# Mutational analysis of a nanobody modelled against an integrase DNA-binding domain

The starting design was a nanobody (VHH) set against the integrase DNA-binding domain-containing protein of Enterobacteriaceae.

Target sequence: MGPTTKGPKTEGPKMAKIAKKLTDTEIKSTKPADKEINLFDGDGLILRIAPLSKRGKKNWYFRYAVPVTKKRTKVSLGTYPHLTLARARALRDEYLSLLANGIDPDLLPVD

Starting nanobody: QVQLVESGGGLVQPGRSLRLSCAASGYDGIFGTMAWYRQAPGKQRELVASIFFGGSTNYADSVKGRFTISRDNGKNTVYLQMNSLKPEDTAVYYCNVPGSDYWGQGTQVTVSS

Structure prediction before any mutation:
């Protein structure tokens, strides 16, 4: 008989109890490298820091599973600091609400 | 496709040392933070140590001075040097990228006479 769970992933999928959340200090102090750096805030929110070759631009993404297909995908939310950490979190929370209702955020009508 | 694989666990006597390693594969980037968690039988999972890309570290009070987290620059490889091991350190040790759903399958560490 295996363990009672499949490890900590099944007990804490969103890491709410011990989740490390980004701070503005961490975002500002992270210098670009020769590869992309990904800073995770939890619940699908990621800040990607481009390589030096692409001038280290900082872009927010929301990574999620498409409701129907369950395929993992991502949607761009905007650039840091124009889209602040607080606003990126608010938008991620809106998208989580849409997903809870079966709506793919990437497929919302333009009008 | 992203896999975190831990290694270096085992059975050791109190006072001895172990070095755990974790390597990520299937990921085209550098994780900002990497961490070690542990879960003992009948207990909740707890953070042991974390390390940020810039080198700053954080430790649980129970392991400060005995454990050292480190990482390779520019890679997604993290290590945990565990010195002066105690029976209370017995647990499955998991590698994790905090804020993500990326977890290793764990490596067992048993400290027993």

Residues were numbered sequentially along each chain, without an antibody numbering scheme. All structures and binding effects are computed estimates and would need confirming by experiment.

The binder's CDR1 loop lay along a target strand, with Ile30 and Gly32 forming backbone hydrogen bonds to target Glu36 and Asn38. Binder Phe31, Val97 and Ser100 gathered around target Phe40. In CDR2, Phe52 rested on target Glu26 and Leu39, and Phe53 on target Ile37. In CDR3, Asp101 formed a salt bridge with target Arg72. Each trial mutated the running best, initially this design.

## 1. CDR3 positions 99, 101 and 102

The p.Gly99Ile + p.Asp101His + p.Tyr102Ile variant was predicted to underperform the running best by a wide margin. It could not be placed reliably on the target. Binder Gly99 and Tyr102 had made only glancing contacts, whereas Asp101 had paired with target Arg72. Losing that charge may have mattered, but the three effects could not be separated.

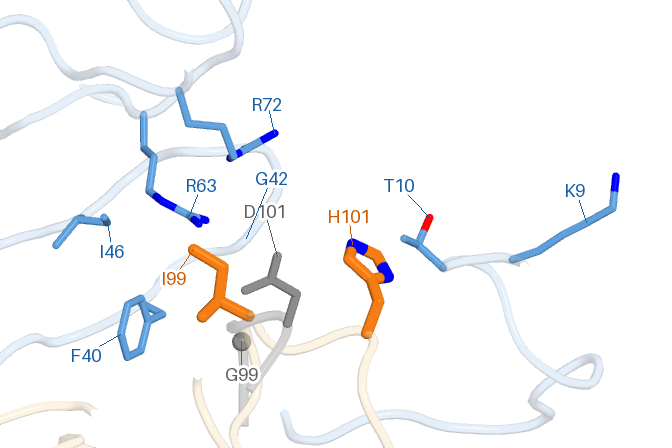
Close-up of p.Gly99Ile + p.Asp101His near target Phe40, Arg63 and Arg72, with old side chains gray, new ones orange and target residues blue. Throughout, dashed lines are the polar contacts of just the one model drawn; the discussion ignores those that don't recur across predictions.

## 2. CDR3 position 99

The computed binding verdict for p.Gly99Ile alone was a large worsening. Glycine had skimmed target Phe40 through Asp43, while isoleucine pressed against target Phe40, Ile46 and Arg63. The binder shifted and gained some contacts elsewhere, but its Val97 and Ser100 left target Phe40. The branched side chain appeared to fit only by displacing the loop.

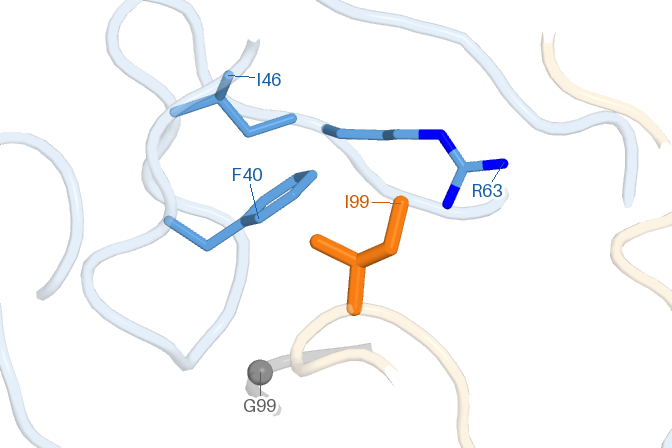
Position of p.Gly99Ile beside target Phe40, Ile46 and Arg63, with the old binder superposed on the new pose.

## 3. CDR1 positions 31 and 32, CDR3 position 99

After p.Phe31Asn + p.Gly32Trp + p.Gly99Trp, the binder was expected to bind far more loosely. No dependable binding mode emerged. The mutations removed a ring that had rested on target Phe40 and replaced two interface glycines with the bulkiest side chain. Lost packing or crowding could each have contributed.

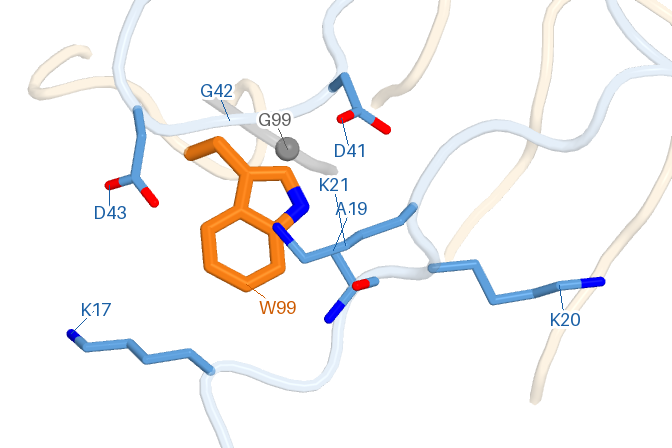
Close-up of p.Gly99Trp with target Ala19, Lys20, Lys21, Asp41 and Gly42.

## 4. CDR3 position 99

For p.Gly99Val, predicted affinity declined steeply from the running best. Valine packed only against target Phe40, and the binder again moved, pulling its Val97 and Ser100 off that ring. The resemblance to isoleucine suggested that branching next to the backbone suited this site poorly.

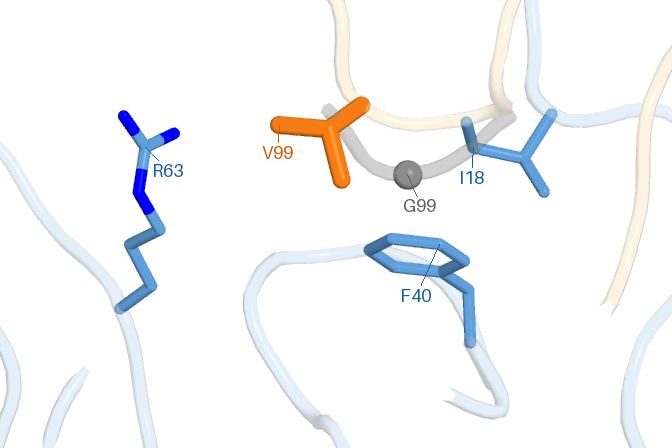
Position of p.Gly99Val near target Ile18, Phe40 and Arg63, with the old binder superposed on the new pose.

## 5. CDR1 position 33

In modelled binding, the p.Thr33Asp variant fell far short of the running best. Binder Thr33 had only grazed target Lys20, yet the variant had no reliable pose. An acid near a lysine might have seemed favorable, and the contacts did not explain the loss.

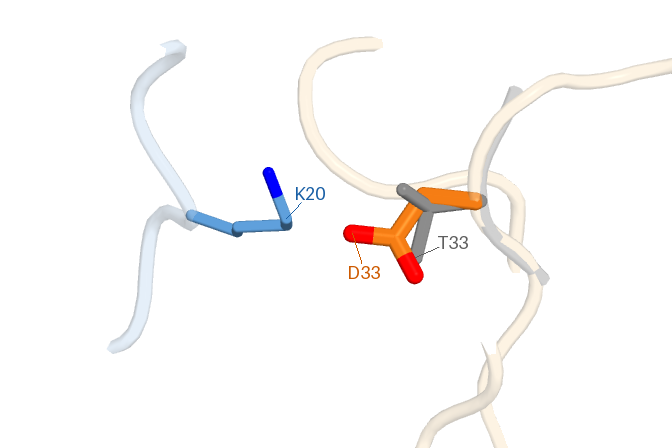
Site of p.Thr33Asp near target Lys20, with the variant overlaid on the earlier pose.

## 6. CDR3 position 99

With p.Gly99Phe, the predicted verdict was improved binding, and the variant became the running best. Where glycine had hardly touched the target, phenylalanine packed against two target segments, Ala19 to Lys21 and Phe40 to Gly42. Binder framework residue Leu47 also gained a backbone hydrogen bond with target Lys17 and packing on Lys17 and Ile18, although binder Tyr27 lost its packing on target Asn38. The flat ring, which branches farther from the backbone, probably bridged a space that isoleucine and valine had not reached.

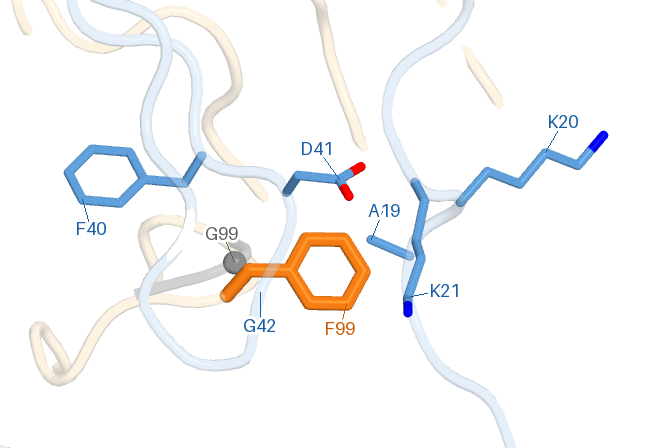
Close-up of p.Gly99Phe with target Ala19 to Lys21 and Phe40 to Gly42.

## 7. CDR1 positions 29 and 30

Following p.Gly29His + p.Ile30Glu, the binder was predicted to bind more loosely. Histidine added packing on target Glu36 and Asn38 and a hydrogen bond to Asn38, but binder Tyr27 lost its own bond to that residue. Glutamate kept the backbone pairing and the contact with target Ile37 while giving up packing on target Lys35. The new contacts apparently did not repay those they replaced.

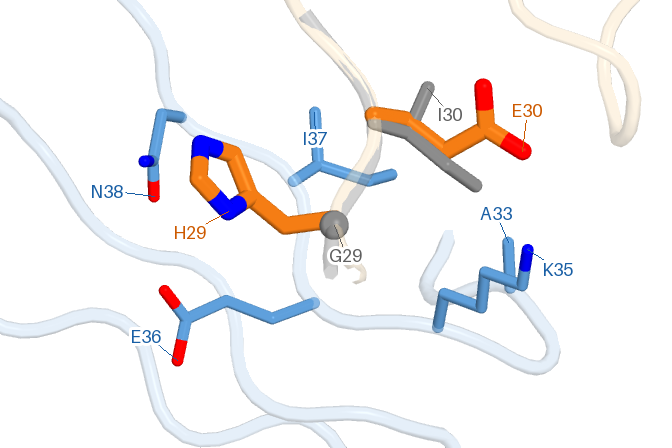
Close-up of p.Gly29His + p.Ile30Glu along target Lys35 to Asn38.

## 8. CDR3 position 100

The affinity estimate for p.Ser100Arg showed a large decline from the running best. Serine had sat against target Phe40, and with arginine no trustworthy pose was found. A long, positive side chain may have been too large here, or repelled by nearby target Arg63.

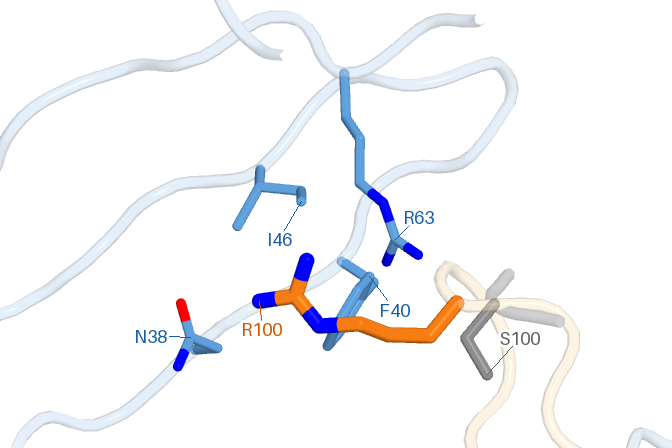
Site of p.Ser100Arg near target Phe40, Ile46 and Arg63, with the variant overlaid on the earlier pose.

## 9. CDR1 position 32, CDR2 positions 53 and 54

The p.Gly32Tyr + p.Phe53Tyr + p.Gly54Asn variant was predicted to outperform the running best and replaced it. Binder Tyr32 kept the backbone bond to target Asn38 and added packing on target Thr30, Ile37 and Leu39. Binder Tyr53 held target Ile37 but no longer Thr30, and position 54 still made no stable contact. Binder Tyr27 gained contacts with target Glu36 and Asn38, while binder Phe52 left target Leu39. Filling the space beside the strand was a plausible benefit, though no mutation was tested alone.

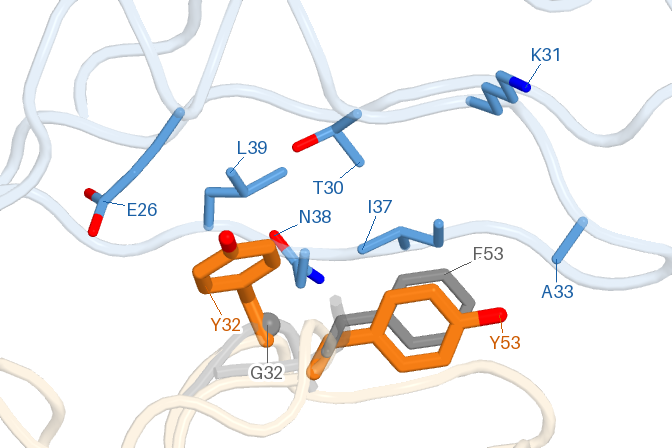
Close-up of p.Gly32Tyr + p.Phe53Tyr with target Glu26, Thr30, Ile37, Asn38 and Leu39.

## 10. CDR1 positions 28 and 30, CDR3 position 99

Under p.Asp28Asn + p.Ile30Thr + p.Phe99Ala, the modelled verdict was much worse binding. The complex could not be modelled with confidence. The mutations neutralized a salt-bridge partner of target Lys35, shortened the side chain lying on target Lys35 and Ile37, and deleted the ring at binder position 99. Any of these could have contributed.

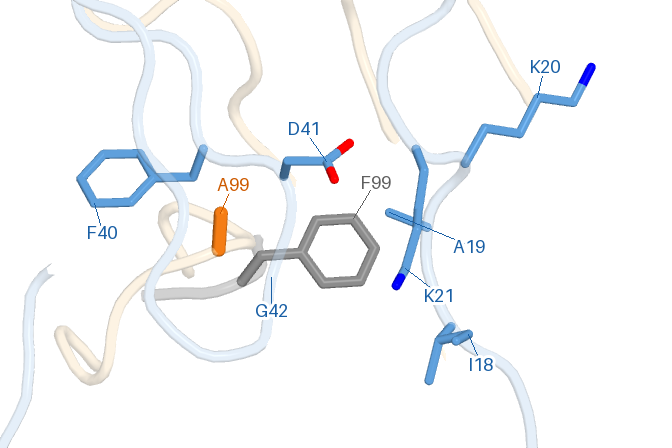
Site of p.Phe99Ala near target Ala19 to Lys21 and Phe40 to Gly42, with the variant overlaid on the earlier pose.

## 11. CDR2 position 53, CDR3 position 102

After p.Tyr53Leu + p.Tyr102Glu, far looser binding was expected. The variant lacked a well-defined pose. In the running best, binder Tyr53 had packed on target Ile37 and Tyr102 had hydrogen-bonded to target Arg63. Glutamate could in principle pair with arginine, but nothing indicated that it made up for the two lost rings.

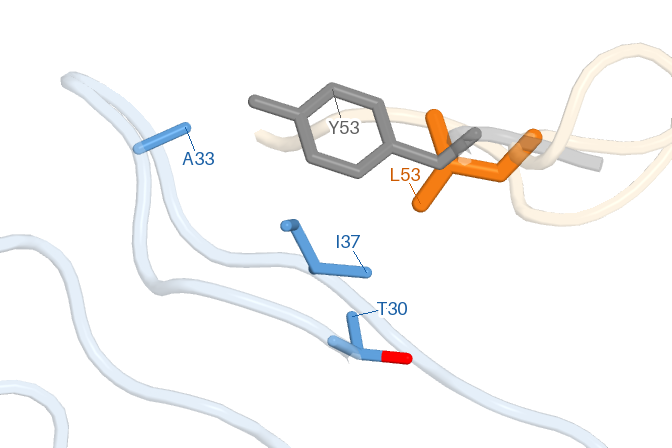
Close-up of p.Tyr53Leu with target Thr30, Ala33 and Ile37.

## 12. CDR1 position 32, CDR2 position 52

For p.Tyr32Ser + p.Phe52Gln, computed affinity declined from the running best. Serine retained the backbone bond to target Asn38 and contact with Leu39, but lost target Thr30 and Ile37. Glutamine still packed on target Glu26 and added a hydrogen bond to it, and binder Asn54 bonded to target Ser29. These polar gains seemed not to offset the lost packing and the loss of binder Tyr27 and Arg45 contacts elsewhere.

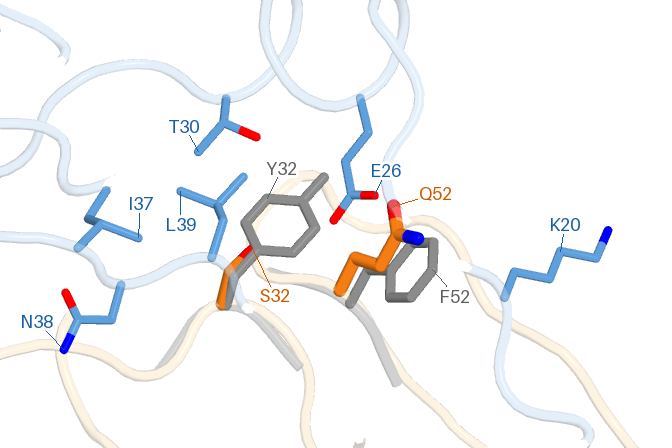
Close-up of p.Tyr32Ser + p.Phe52Gln with target Glu26, Thr30, Ile37 and Leu39.

## 13. CDR2 position 52, CDR3 position 101

The p.Phe52Thr + p.Asp101Glu variant surpassed the running best in predicted binding and was carried forward. Threonine largely withdrew from target Glu26, and binder Tyr32 gained packing and a hydrogen bond there, as though the smaller neighbor had made room. Binder Asn54 also bonded to target Thr30. Asp101 had by then only brushed target Arg63 and Arg72, whereas the longer glutamate formed a salt bridge with Arg63. Framework contacts with target Met15 and Ala16 were lost.

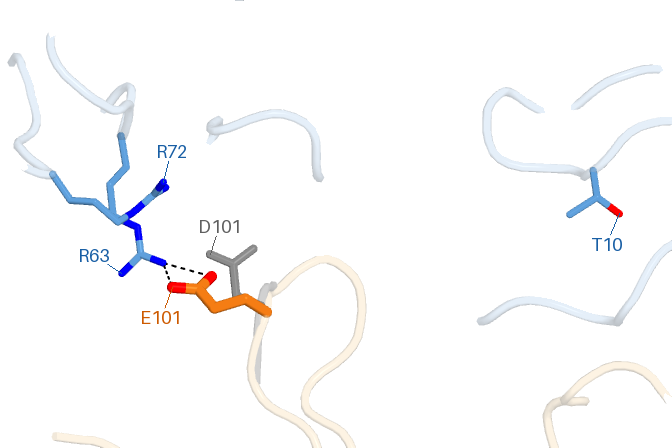
Close-up of p.Asp101Glu with target Thr10, Arg63 and Arg72.

## 14. CDR1 position 29, CDR3 positions 99 and 102

The computed verdict on p.Gly29Pro + p.Phe99Leu + p.Tyr102Lys was sharply worsened binding. No credible placement was obtained. Proline restricted the backbone near target Lys35 and Glu36, leucine replaced the broadly packed ring, and lysine put a positive charge where tyrosine had bonded to target Arg63. Each was a possible liability.

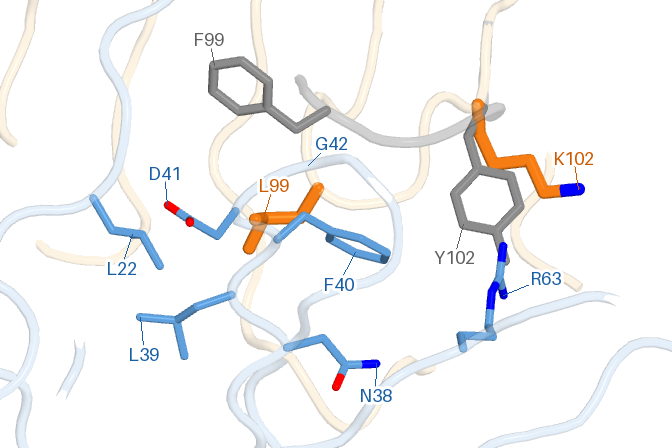
Sites of p.Phe99Leu + p.Tyr102Lys near target Phe40 to Gly42 and Arg63, with the variant overlaid on the earlier pose.

## 15. CDR1 position 29, CDR2 position 54

With p.Gly29Leu + p.Asn54Asp, the binder was predicted to bind much more loosely. Its position on the target became uncertain. Binder Asn54 had hydrogen-bonded to target Thr30, and aspartate brought a negative charge toward target Glu26. Binder Gly29 had made little contact, but may have given its loop needed flexibility.

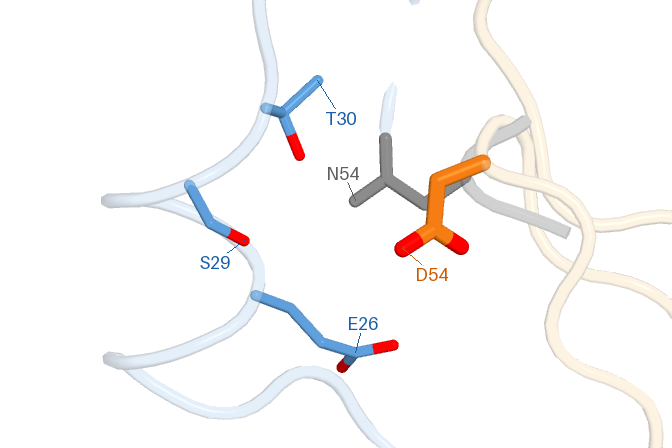
Site of p.Asn54Asp near target Glu26, Ser29 and Thr30, with the variant overlaid on the earlier pose.

## 16. CDR3 position 101

Predicted affinity with p.Glu101Asp showed no real departure from the running best, which kept Glu101. The salt bridge moved from target Arg63 to Arg72, so either acid could find a partner. Because this reversion cost essentially nothing, the gain in trial 13 probably came mainly from p.Phe52Thr.

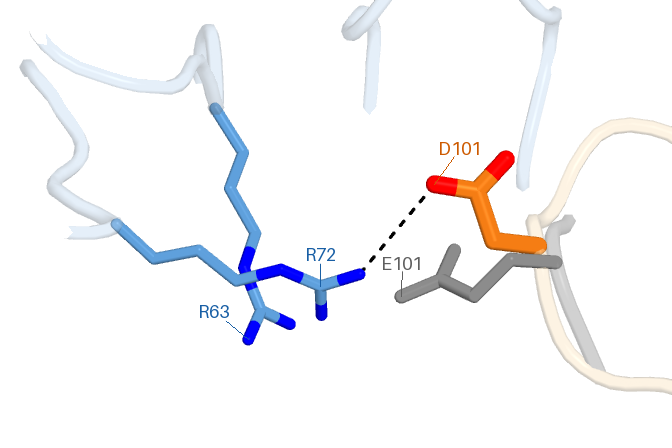
Close-up of p.Glu101Asp with target Arg63 and Arg72.

## 17. CDR1 position 32, CDR2 positions 54 and 58

The p.Tyr32Arg + p.Asn54Ser + p.Asn58Asp variant was modelled as greatly underperforming the running best. Arginine hydrogen-bonded to target Thr30 and kept Asn38 and Leu39, but lost the tyrosine's contacts with target Leu22, Glu26 and Ile37. Binder Ser54 made no lasting contact, and position 58 still scarcely reached target Lys20. The binder shifted, and its Tyr27 and Tyr53 lost their packing. A flexible charged chain seemed a poor substitute for the ring, though it was not tested alone.

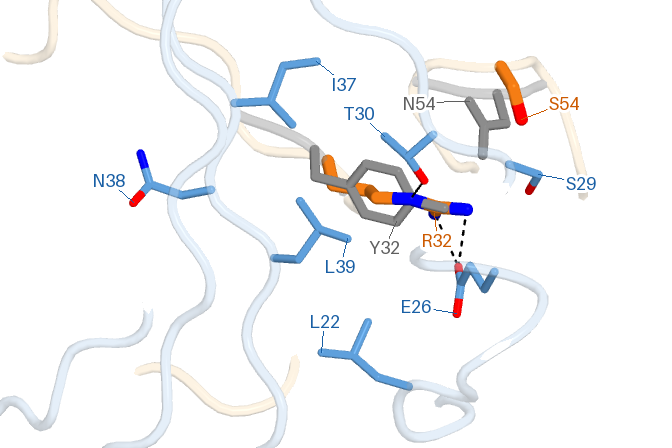
Close-up of p.Tyr32Arg + p.Asn54Ser with target Leu22, Glu26, Thr30, Ile37 and Leu39.

## 18. CDR1 position 27, CDR3 positions 99 and 102

For p.Tyr27Leu + p.Phe99Tyr + p.Tyr102Phe, the predicted verdict was much worse binding. Binder Tyr99 kept all of the phenylalanine's packing and added hydrogen bonds to the backbone of target Ala19 and Gly42. However, Leu27 lost the bonds to target Glu36 and Asn38, and Phe102 traded its bond to target Arg63 for packing on Phe40 and Arg63. Binder Tyr32 also lost its Glu26 bond and Leu22 packing on the target. The lost hydrogen bonds offered a likelier explanation than Tyr99, but this remained an inference.

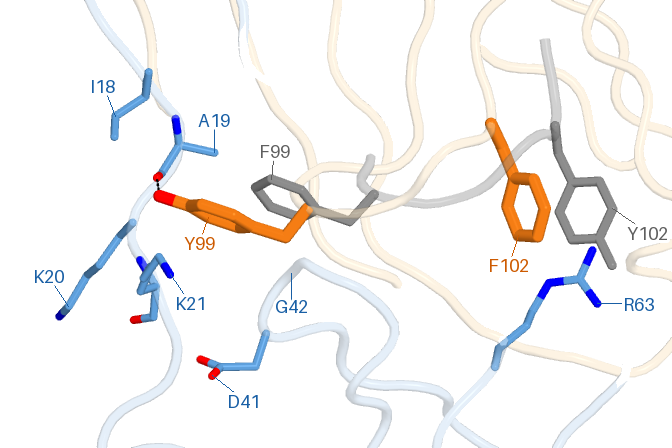
Close-up of p.Phe99Tyr + p.Tyr102Phe with target Ala19 to Lys21, Gly42 and Arg63.

## The overall best design

The best design came from trial 13 and carried p.Gly32Tyr + p.Phe52Thr + p.Phe53Tyr + p.Gly54Asn + p.Gly99Phe + p.Asp101Glu. It was predicted to bind far better than the starting design, and its interface was modelled with confidence.

Final nanobody: QVQLVESGGGLVQPGRSLRLSCAASGYDGIFYTMAWYRQAPGKQRELVASITYNGSTNYADSVKGRFTISRDNGKNTVYLQMNSLKPEDTAVYYCNVPFSEYWGQGTQVTVSS

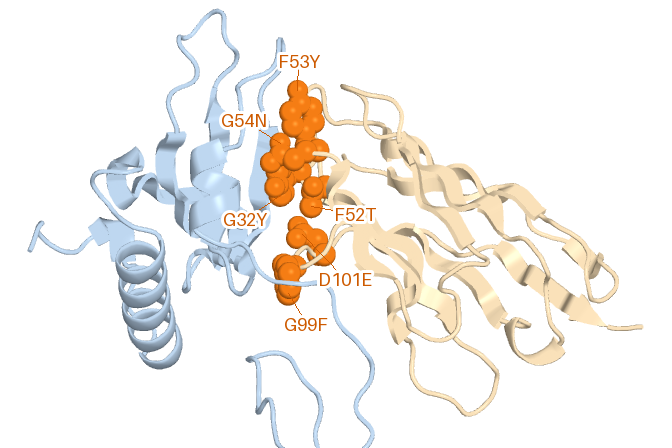
The whole final complex, with the target pale blue, the binder pale orange and side chains that differ from the start as orange spheres.

## What the predictions favored

The predictions favored aromatic rings at two former glycines of the binder. Phe99 bridged target Ala19 to Lys21 and Phe40 to Gly42. Tyr32 covered target Leu22, Glu26, Thr30, Ile37 and Leu39, apparently helped by a small residue at binder position 52.

Around these, the favored design kept CDR1 backbone pairing with target Glu36 and Asn38, nonpolar packing from Ile30 and Tyr53 on target Ile37, and Phe31, Val97 and Ser100 against target Phe40. Binder Tyr27, Asn54 and Tyr102 supplied hydrogen bonds, and either acid served at position 101, facing the target's arginines. Framework residues Tyr37, Gln44 and Leu47 held target Ala16 to Ala19.

The clearest choices to avoid, each unfavorable alone in the models, were isoleucine or valine at binder position 99, aspartate at 33 and arginine at 100. Replacing Gly29, Ile30, Tyr32 or Tyr102 also accompanied weaker predicted binding, but only in combination with other mutations, so the case for keeping each was less certain.